The starting design is an antibody Fv that sits on a strand and the adjoining loop of its target, an ArsR family transcriptional regulator.

Target: MCNNHGRENRCGKFGERIRKLKGLTKALHCPTRWDIIDIIGRGEAKTKEIRQGMKNRGYGLSNPGLYYHLSELKDAGVIEVSGYVEEGRGAPEKKWKLAREKIEIDLVGSGE

Starting design: VH: QVQLQQSGADLVRPGASVKLSCTASGFTITSTYMHWVKQRPEQGLEWIGRIYPGDGDTKYAPKFQDKATLTADTSSNTAYLQLSSLTSEDTAVYYCGRRWLISSWGQGTTLTVSS VL: DIVMTQSQKLMSTSVGDRVSITCKASQIVDNYLAWYQQKPGQSPKPLIYLETLRNTGVPDRFTGSGSGTDFTLTINNVQSDDLADYFCLQAKTDPATFGAGTKLELK

The two are predicted to dock like this:
């Protein structure tokens, strides 16, 4: 936590970097989301496959609960929608993939 | 290029039946769901039902279950909406649509039921 | 039946503004939510599929968001060509149901 103690706000100077780091930390601090990441892996997974994989790992996630976790990962840039499947009978499903396999943060100012 | 071409406007008398058509190009109707939707200015958009032409399965909104019959002719790549026992309440624009969450719409067919 | 409520029937805006049009489902519809644009005398134009996916040819200033029951269509940098009716559709539970629409007009 930044504390100004009456000085000009130095946290605003790095605000975008701090905000991005907070988003990533919030998304990845949750063990549940690491299981989701593992289920998706280096390929693609449909929402139903992620749900089944989480059930197989002992989770009892509701539909809103799963969508909340997926949304948190998506908003942090960890996963992204790669498409959807709408073939044959039934409603379409989103497909998910990792947006990246690594997260790198440059501590020296050359890496924005 | 996906297109849905609907039959022309129709003027019919109360008590009659009518069969509206929706001919698809750019895709084969057996590969997807086909929907019918009714639009009236004061009542908005109402989903009539859907058909999966690949096996003929249909679902209807309860309001239309005794009014509408959905069929398809796969050889002509055409979906049909039959409306029976017409009343003034059936005066509307009718649309056909493609896919589960309608992603393509026909141009609409205006049906007028008048004595 | 799932009721789709668009609480604002009419919204006035100016070119360049950011507008948010909402749609609330009476039950969870997950991501089976679509958005459409309709101008007088025309058939509906698909904008958003599966809650967030823009249909082909839709500018990126149109974005969809939401969570199970509460959905938003956001139009950034409103253009005069965006003046139309906007409505949602759910297809999670039969019968599929539409919102009553939100008309977007210029101030």
């Amino acid at each position: 936590m930044c504390n100004n103690h009456g000085r000009e706000n130095r946290c605003g100077k790095f605000g975008e970097r701090i905000r991005k780091l907070k988003g990533l930390t919030k998304a990845l601090h949750c063990p549940t989301r690491w299981d989701i990441i593992d289920i998706i892996g280096r390929g693609e997974a449909k929402t139903k496959e992620i749900r089944q994989g989480m059930k197989n790992r002992g989770y009892g996630l509701s539909n809103p609960g799963l969508y909340y976790h997926l949304s948190e990962l998506k908003d942090a840039g960890v996963i992204e929608v790669s498409g959807y499947v709408e073939e044959g009978r039934g409603a379409p499903e989103k497909k998910w993939k990792l947006a990246r396999e690594k997260i790198e943060i440059d501590l020296v100012g050359s890496g924005e | 290029q996906v297109q849905l071409q609907q039959s022309g406007a129709d003027l019919v008398r109360p008590g009659a039946s009518v069969k509206l058509s929706c001919t698809a190009s750019g895709f084969t109707i057996t590969s997807t769901y086909m929907h019918w939707v009714k639009q009236r200015p004061e009542q908005g958009l109402e989903w009539i039902g859907r058909i999966y032409p690949g096996d003929g399965d249909t679902k209807y909104a309860p309001k239309f279950q005794d009014k509408a019959t959905l069929t398809a002719d796969t050889s002509s790549n055409t979906a049909y909406l039959q409306l029976s026992s017409l009343t003034s309440e059936d005066t509307a624009v009718y649309y056909c649509g493609r896919r589960w969450l309608i992603s393509s719409w026909g141009q609409g067919t205006t049906l007028t039921v008048s004595s | 039946d799932i009721v789709m409520t668009q609480s604002q029937k009419l919204m006035s805006t100016s070119v360049g503004d950011r507008v948010s049009i909402t749609c609330k489902a009476s039950q969870i519809v997950d991501n089976y939510l679509a958005w459409y644009q309709q101008k007088p005398g025309q058939s509906p134009k698909p904008l958003i599929y599966l809650e967030t996916l823009r249909n082909t040819g839709v500018p990126d200033r149109f974005t969809g968001s939401g969570s199970g029951t509460d959905f938003t269509l956001t139009i950034n940098n409103v253009q005069s060509d965006d003046l139309a009716d906007y409505f949602c559709l759910q297809a999670k539970t039969d019968p599929a149901t539409f919102g009553a629409g939100t008309k977007l007009e210029l101030k």

The heavy chain holds the target's loop, with heavy D55 and D57 pairing with target R89 and heavy R99 with target E86. The light chain lies against target Y84 and P92. Every structure and binding verdict here comes from computation, with nothing measured. Numbering is sequential along each chain, and antibody residues are marked heavy or light.

## Candidate 1: heavy Y52F, light Y49V

Heavy Y52 rests on target G88 and R89, while framework residue light Y49 touches target Y84 and P92 and hydrogen-bonds to E86. For this binder, the pair is predicted to be roughly binding-neutral and is not kept. Heavy F52 preserves the packing, so the hydroxyl seems dispensable here. Light V49 loses steady contact, at little apparent cost.

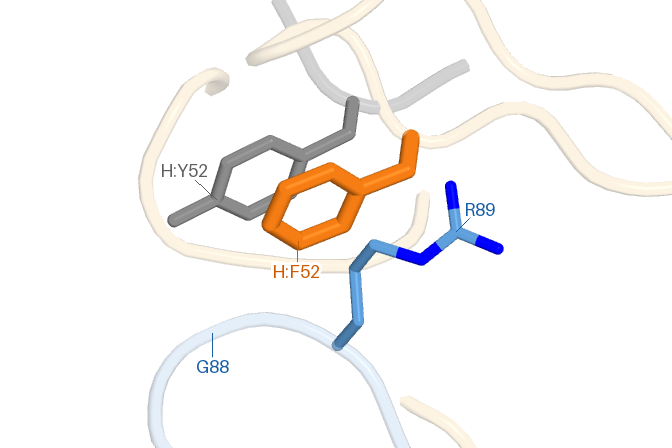
Heavy Y52F beside target G88 and R89, with the old side chain gray, the new one orange and target residues blue. These views use one predicted model apiece and draw its polar contacts as dashes; some don't hold up in repeat predictions, and the text doesn't count them.

## Candidate 2: heavy Y52V

The same tyrosine on target G88 and R89 becomes valine. With this mutation, the binder is predicted to badly underperform the starting design. No reliable pose emerges; perhaps a short, branched side chain cannot reach the loop.

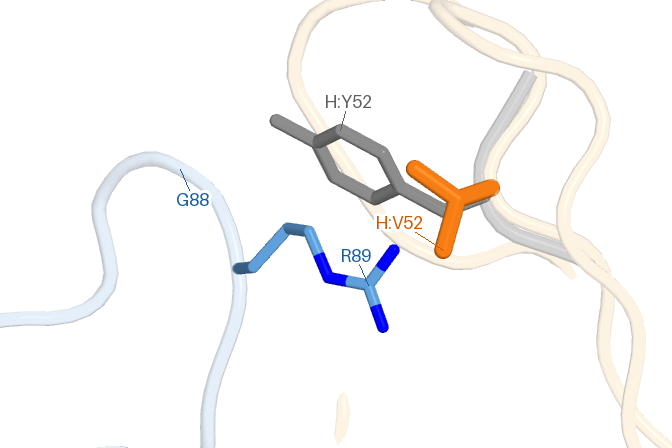
Heavy Y52V laid onto the earlier pose, near target G88 and R89.

## Candidate 3: heavy D57Y, heavy L101F

Heavy D57 forms a salt bridge with target R89, and heavy L101 has no steady contact. Together, the mutations favorably shift predicted binding, giving a new best design so far. Heavy Y57 lies against target R89, heavy F101 reaches target Y84, and the pose moves so that heavy T32 and Y33 hydrogen-bond to target E86. The added aromatic packing may outweigh the lost salt bridge, though neither mutation can be credited alone.

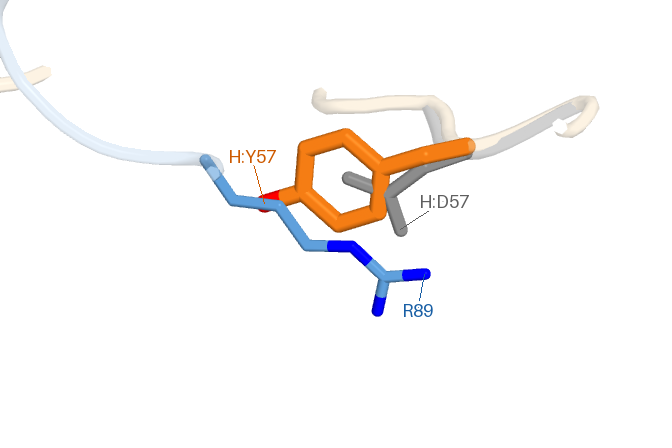
Heavy D57Y at target R89, with the old binder laid onto the new pose.

## Candidate 4: heavy Y57E, light L53M

Heavy Y57 leans on target R89, and light L53 now touches target S82. This variant looks like a worse binder in prediction and is dropped. Heavy E57 restores a salt bridge to target R89 and light M53 meets target Y84, but the pose shifts and heavy T32 and Y33 release target E86. The regained charge pair apparently does not compensate.

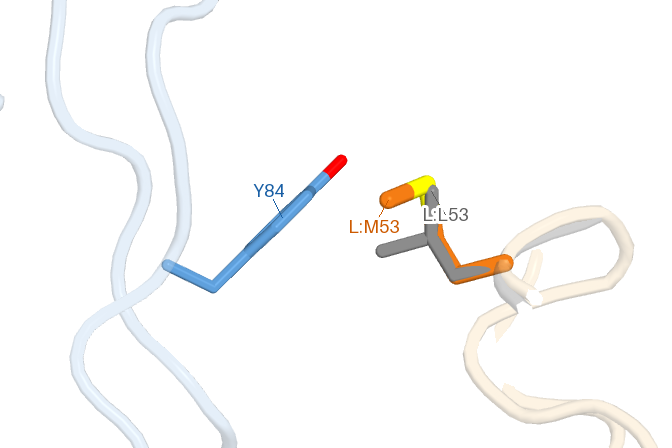
Light L53M at target Y84, with the old binder laid onto the new pose.

## Candidate 5: light Y32F

Light Y32 covers target A91, P92 and K94 and hydrogen-bonds to the P92 backbone. The modelled complex is likely no tighter or looser, so tyrosine stays. Phenylalanine still covers target P92 and K94, suggesting that the ring matters more than the hydroxyl.

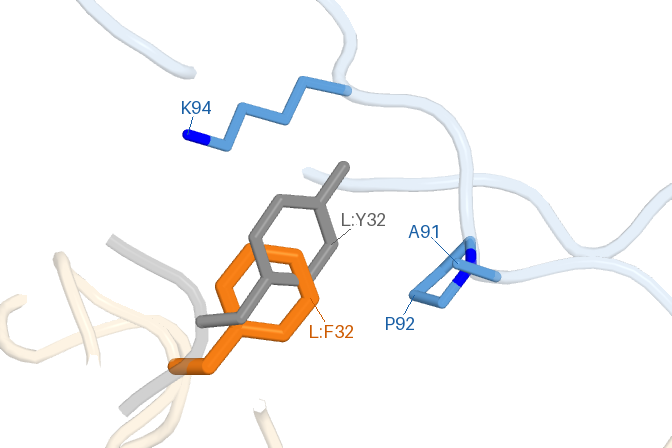
Light Y32F beside target A91, P92 and K94.

## Candidate 6: heavy F101G

Heavy F101, in CDR-H3, sits against target Y84. The computed binding call for glycine is a large loss, and no dependable pose is found. The original leucine allowed a pose without steady contact, so glycine may also loosen the antibody's own loop.

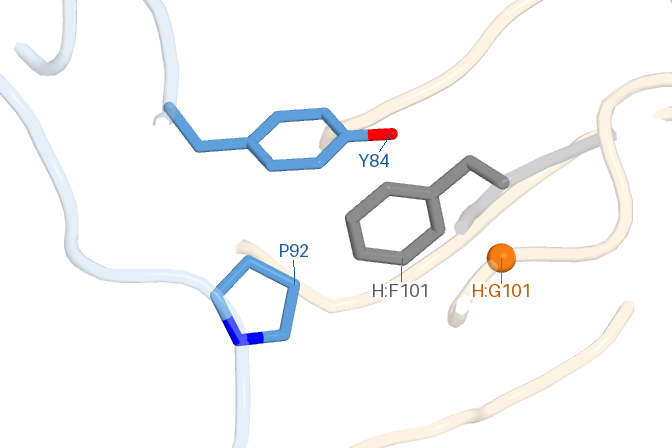
Heavy F101G near target Y84 and P92.

## Candidate 7: light N31D

Light N31 hydrogen-bonds to target K94. Aspartate is predicted to help binding and joins the best design so far. It forms salt bridges with target K74 and K94, probably benefiting from a negative charge added to this positive patch with almost no change in size.

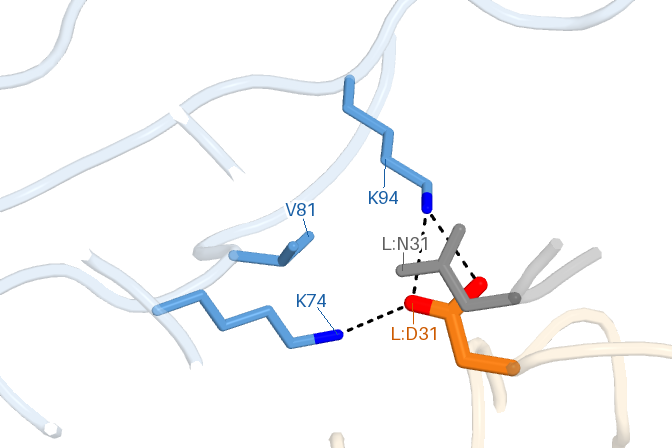
Light N31D among target K74, V81 and K94.

## Candidate 8: light Y49T, light L53Q

Light Y49 rests on target Y84, and light L53 on target V81 and S82. With both mutations, the binder is expected to underperform the best design so far. Light Q53 gains a hydrogen bond to the target V81 backbone, but light T49 only grazes target Y84, and heavy R99 loses its hydrogen bonds there. A weaker hold on that tyrosine is a plausible cause.

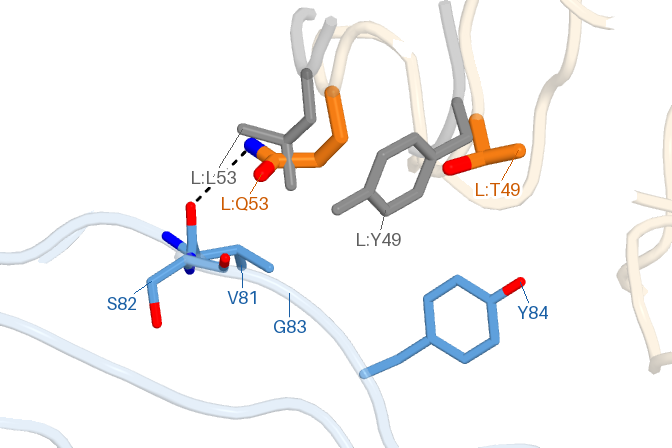
Light L53Q and Y49T along target V81, S82, G83 and Y84.

## Candidate 9: light Y49W

Light Y49, against target Y84, now changes alone. Tryptophan shifts predicted binding unfavorably and is discarded. It still touches target Y84, but heavy R99 again trades its hydrogen bonds there for a salt bridge with target E86. The larger ring may disturb its neighbors.

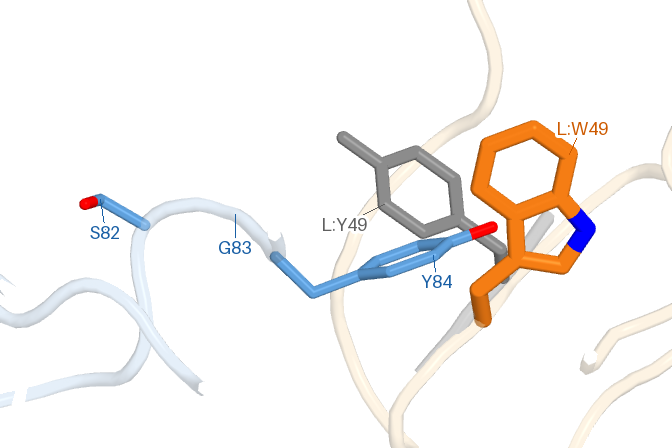
Light Y49W beside target S82, G83 and Y84.

## Candidate 10: heavy Y52K, light D31L

Heavy Y52 touches target G88 and R89 and bonds to the G88 backbone; light D31 pairs with target K74 and K94. The modelled variant looks like neither a better nor a worse binder and is not adopted. Heavy K52 keeps the backbone bond, while light L31 nestles against target K74, V81, K94 and W96. Lysines have long hydrocarbon stems, so packing may substitute for charge pairing here.

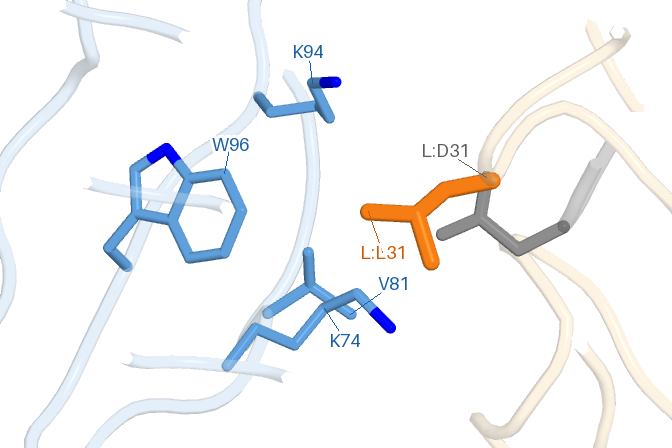
Light D31L among target K74, V81, K94 and W96.

## Candidate 11: light L53R

Light L53 lies on target V81 and S82. With arginine, the predicted complex is much looser, so leucine remains. Arginine bonds to the target S82 backbone but leaves V81, and heavy W100 slips off target G90. Positive charge may be unwelcome on this lysine-bearing surface, though the contacts do not explain so large a drop.

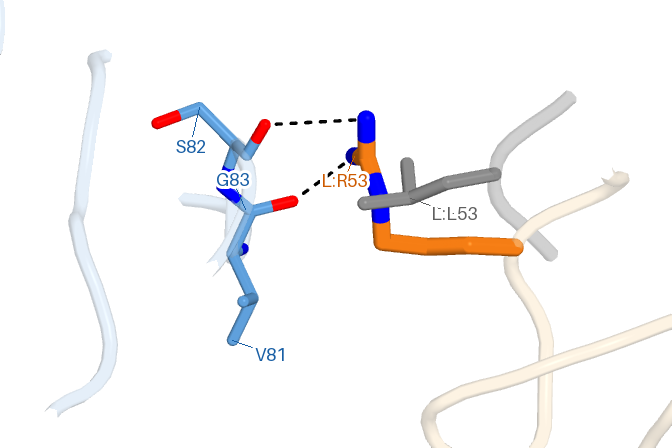
Light L53R beside target V81, S82 and G83.

## Candidate 12: heavy R99S

Heavy R99 lies against target Y84 and E86 and hydrogen-bonds to the side chain and backbone of Y84. The predicted call for serine is a loss. It retains only a hydrogen bond to the target Y84 side chain, probably being too short to span the site as arginine does.

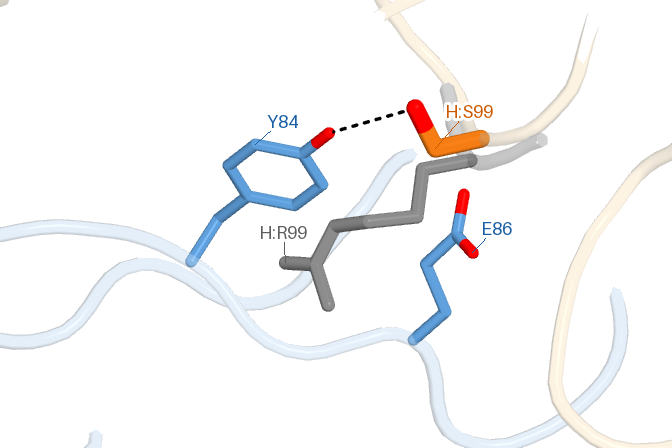
Heavy R99S near target Y84 and E86.

## Candidate 13: heavy Y33H, heavy S103E

Heavy Y33 touches target R89 and bonds to the G90 backbone, while heavy S103 makes no steady contact. The pair is computed to help binding, and both are carried forward. Heavy H33 hydrogen-bonds to target E86 and the R89 backbone, and heavy E103 packs against and hydrogen-bonds to target Y84. Either or both may supply the gain.

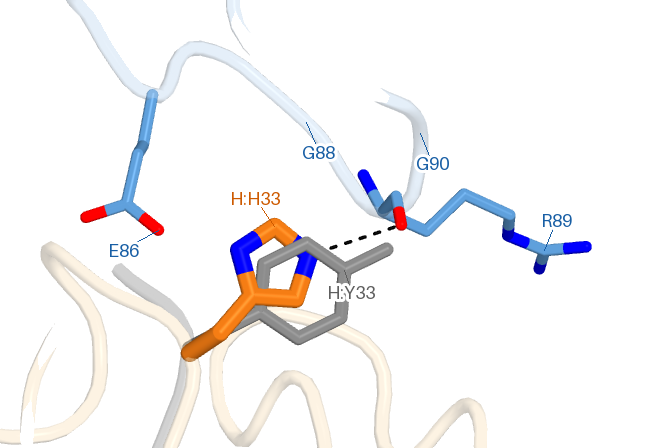
Heavy Y33H beside target E86, G88, R89 and G90.

## Candidate 14: heavy Y52F, heavy D55F

Heavy Y52 holds target G88 and R89, and heavy D55 forms a salt bridge with R89. With these mutations, the modelled binder appears to underperform the best design so far. Both rings settle along target E86 to G88, away from R89. Since heavy Y52F was tolerated earlier, the lost salt bridge is the likelier cause, although the background differs.

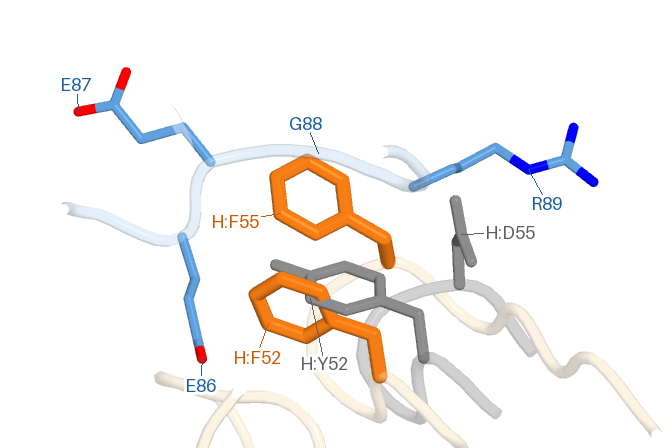
Heavy Y52F and D55F along target E86 to R89.

## Candidate 15: heavy Y52Q, heavy Y57F

Both tyrosines touch target R89, and heavy Y52 also holds target G88. The mutations leave predicted binding about where it was and are not kept. Heavy F57 stays on target R89, while heavy Q52 only brushes the loop, suggesting that heavy position 52 need not be aromatic.

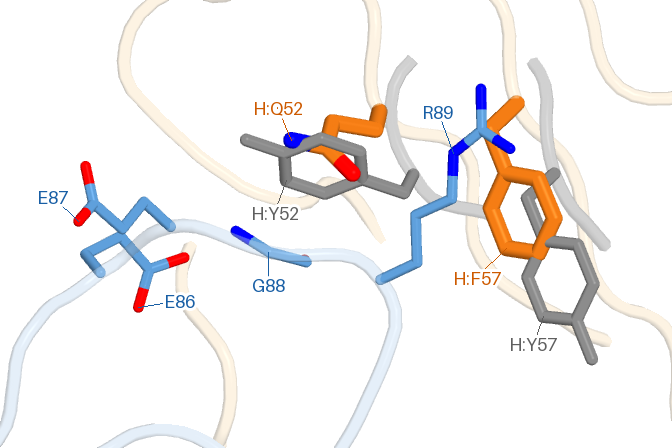
Heavy Y52Q and Y57F along target E86 to R89.

## Candidate 16: heavy F101E, heavy E103Y

Heavy F101 and E103 both lie against target Y84, with the glutamate also hydrogen-bonding to it. In prediction, this variant looks like a far worse binder. Heavy E101 makes only a backbone hydrogen bond to target Y84, heavy Y103 has no steady contact, and heavy R99 loses its bonds to Y84. Ring and acid evidently cannot swap places.

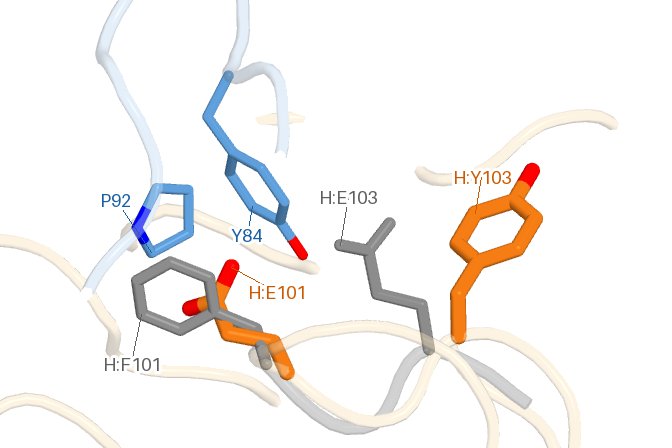
Heavy F101E and E103Y near target Y84 and P92.

## What the target wants

The overall best is candidate 13, carrying heavy Y33H, D57Y, L101F and S103E and light N31D. It is predicted to bind far better than the start, with a confidently modelled interface.

Final design: VH: QVQLQQSGADLVRPGASVKLSCTASGFTITSTHMHWVKQRPEQGLEWIGRIYPGDGYTKYAPKFQDKATLTADTSSNTAYLQLSSLTSEDTAVYYCGRRWFIESWGQGTTLTVSS VL: DIVMTQSQKLMSTSVGDRVSITCKASQIVDDYLAWYQQKPGQSPKPLIYLETLRNTGVPDRFTGSGSGTDFTLTINNVQSDDLADYFCLQAKTDPATFGAGTKLELK

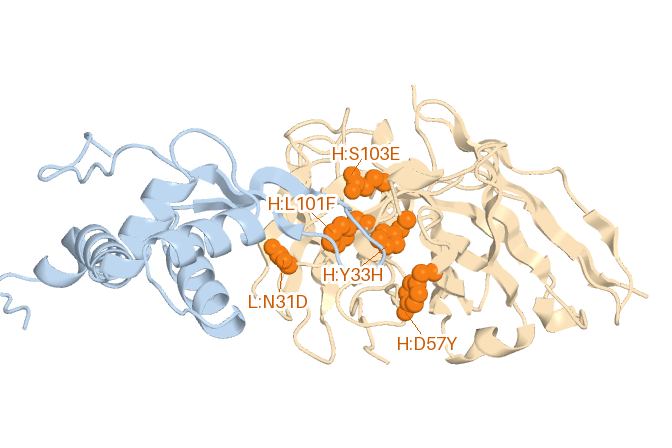
The whole final complex, with the target pale blue, the binder pale orange and side chains that differ from the start as orange spheres.

The predictions favor surrounding target Y84 with a long polar side chain at heavy 99, rings at heavy 100, heavy 101 and light 49, and glutamate at heavy 103. On the target's loop, they favor hydrogen bonds to E86 from heavy T32 and H33, and an acid at heavy 55 with an aromatic at heavy 57 for R89. Target K74 and K94 suit aspartate at light 31, and possibly leucine, while P92 takes either tyrosine or phenylalanine at light 32.

They disfavor valine at the otherwise tolerant heavy 52, serine at heavy 99, glycine at heavy 101, tryptophan at light 49 and arginine at light 53. Preferences at heavy 33, 55, 57 and 103 remain tentative, because those positions changed only in pairs.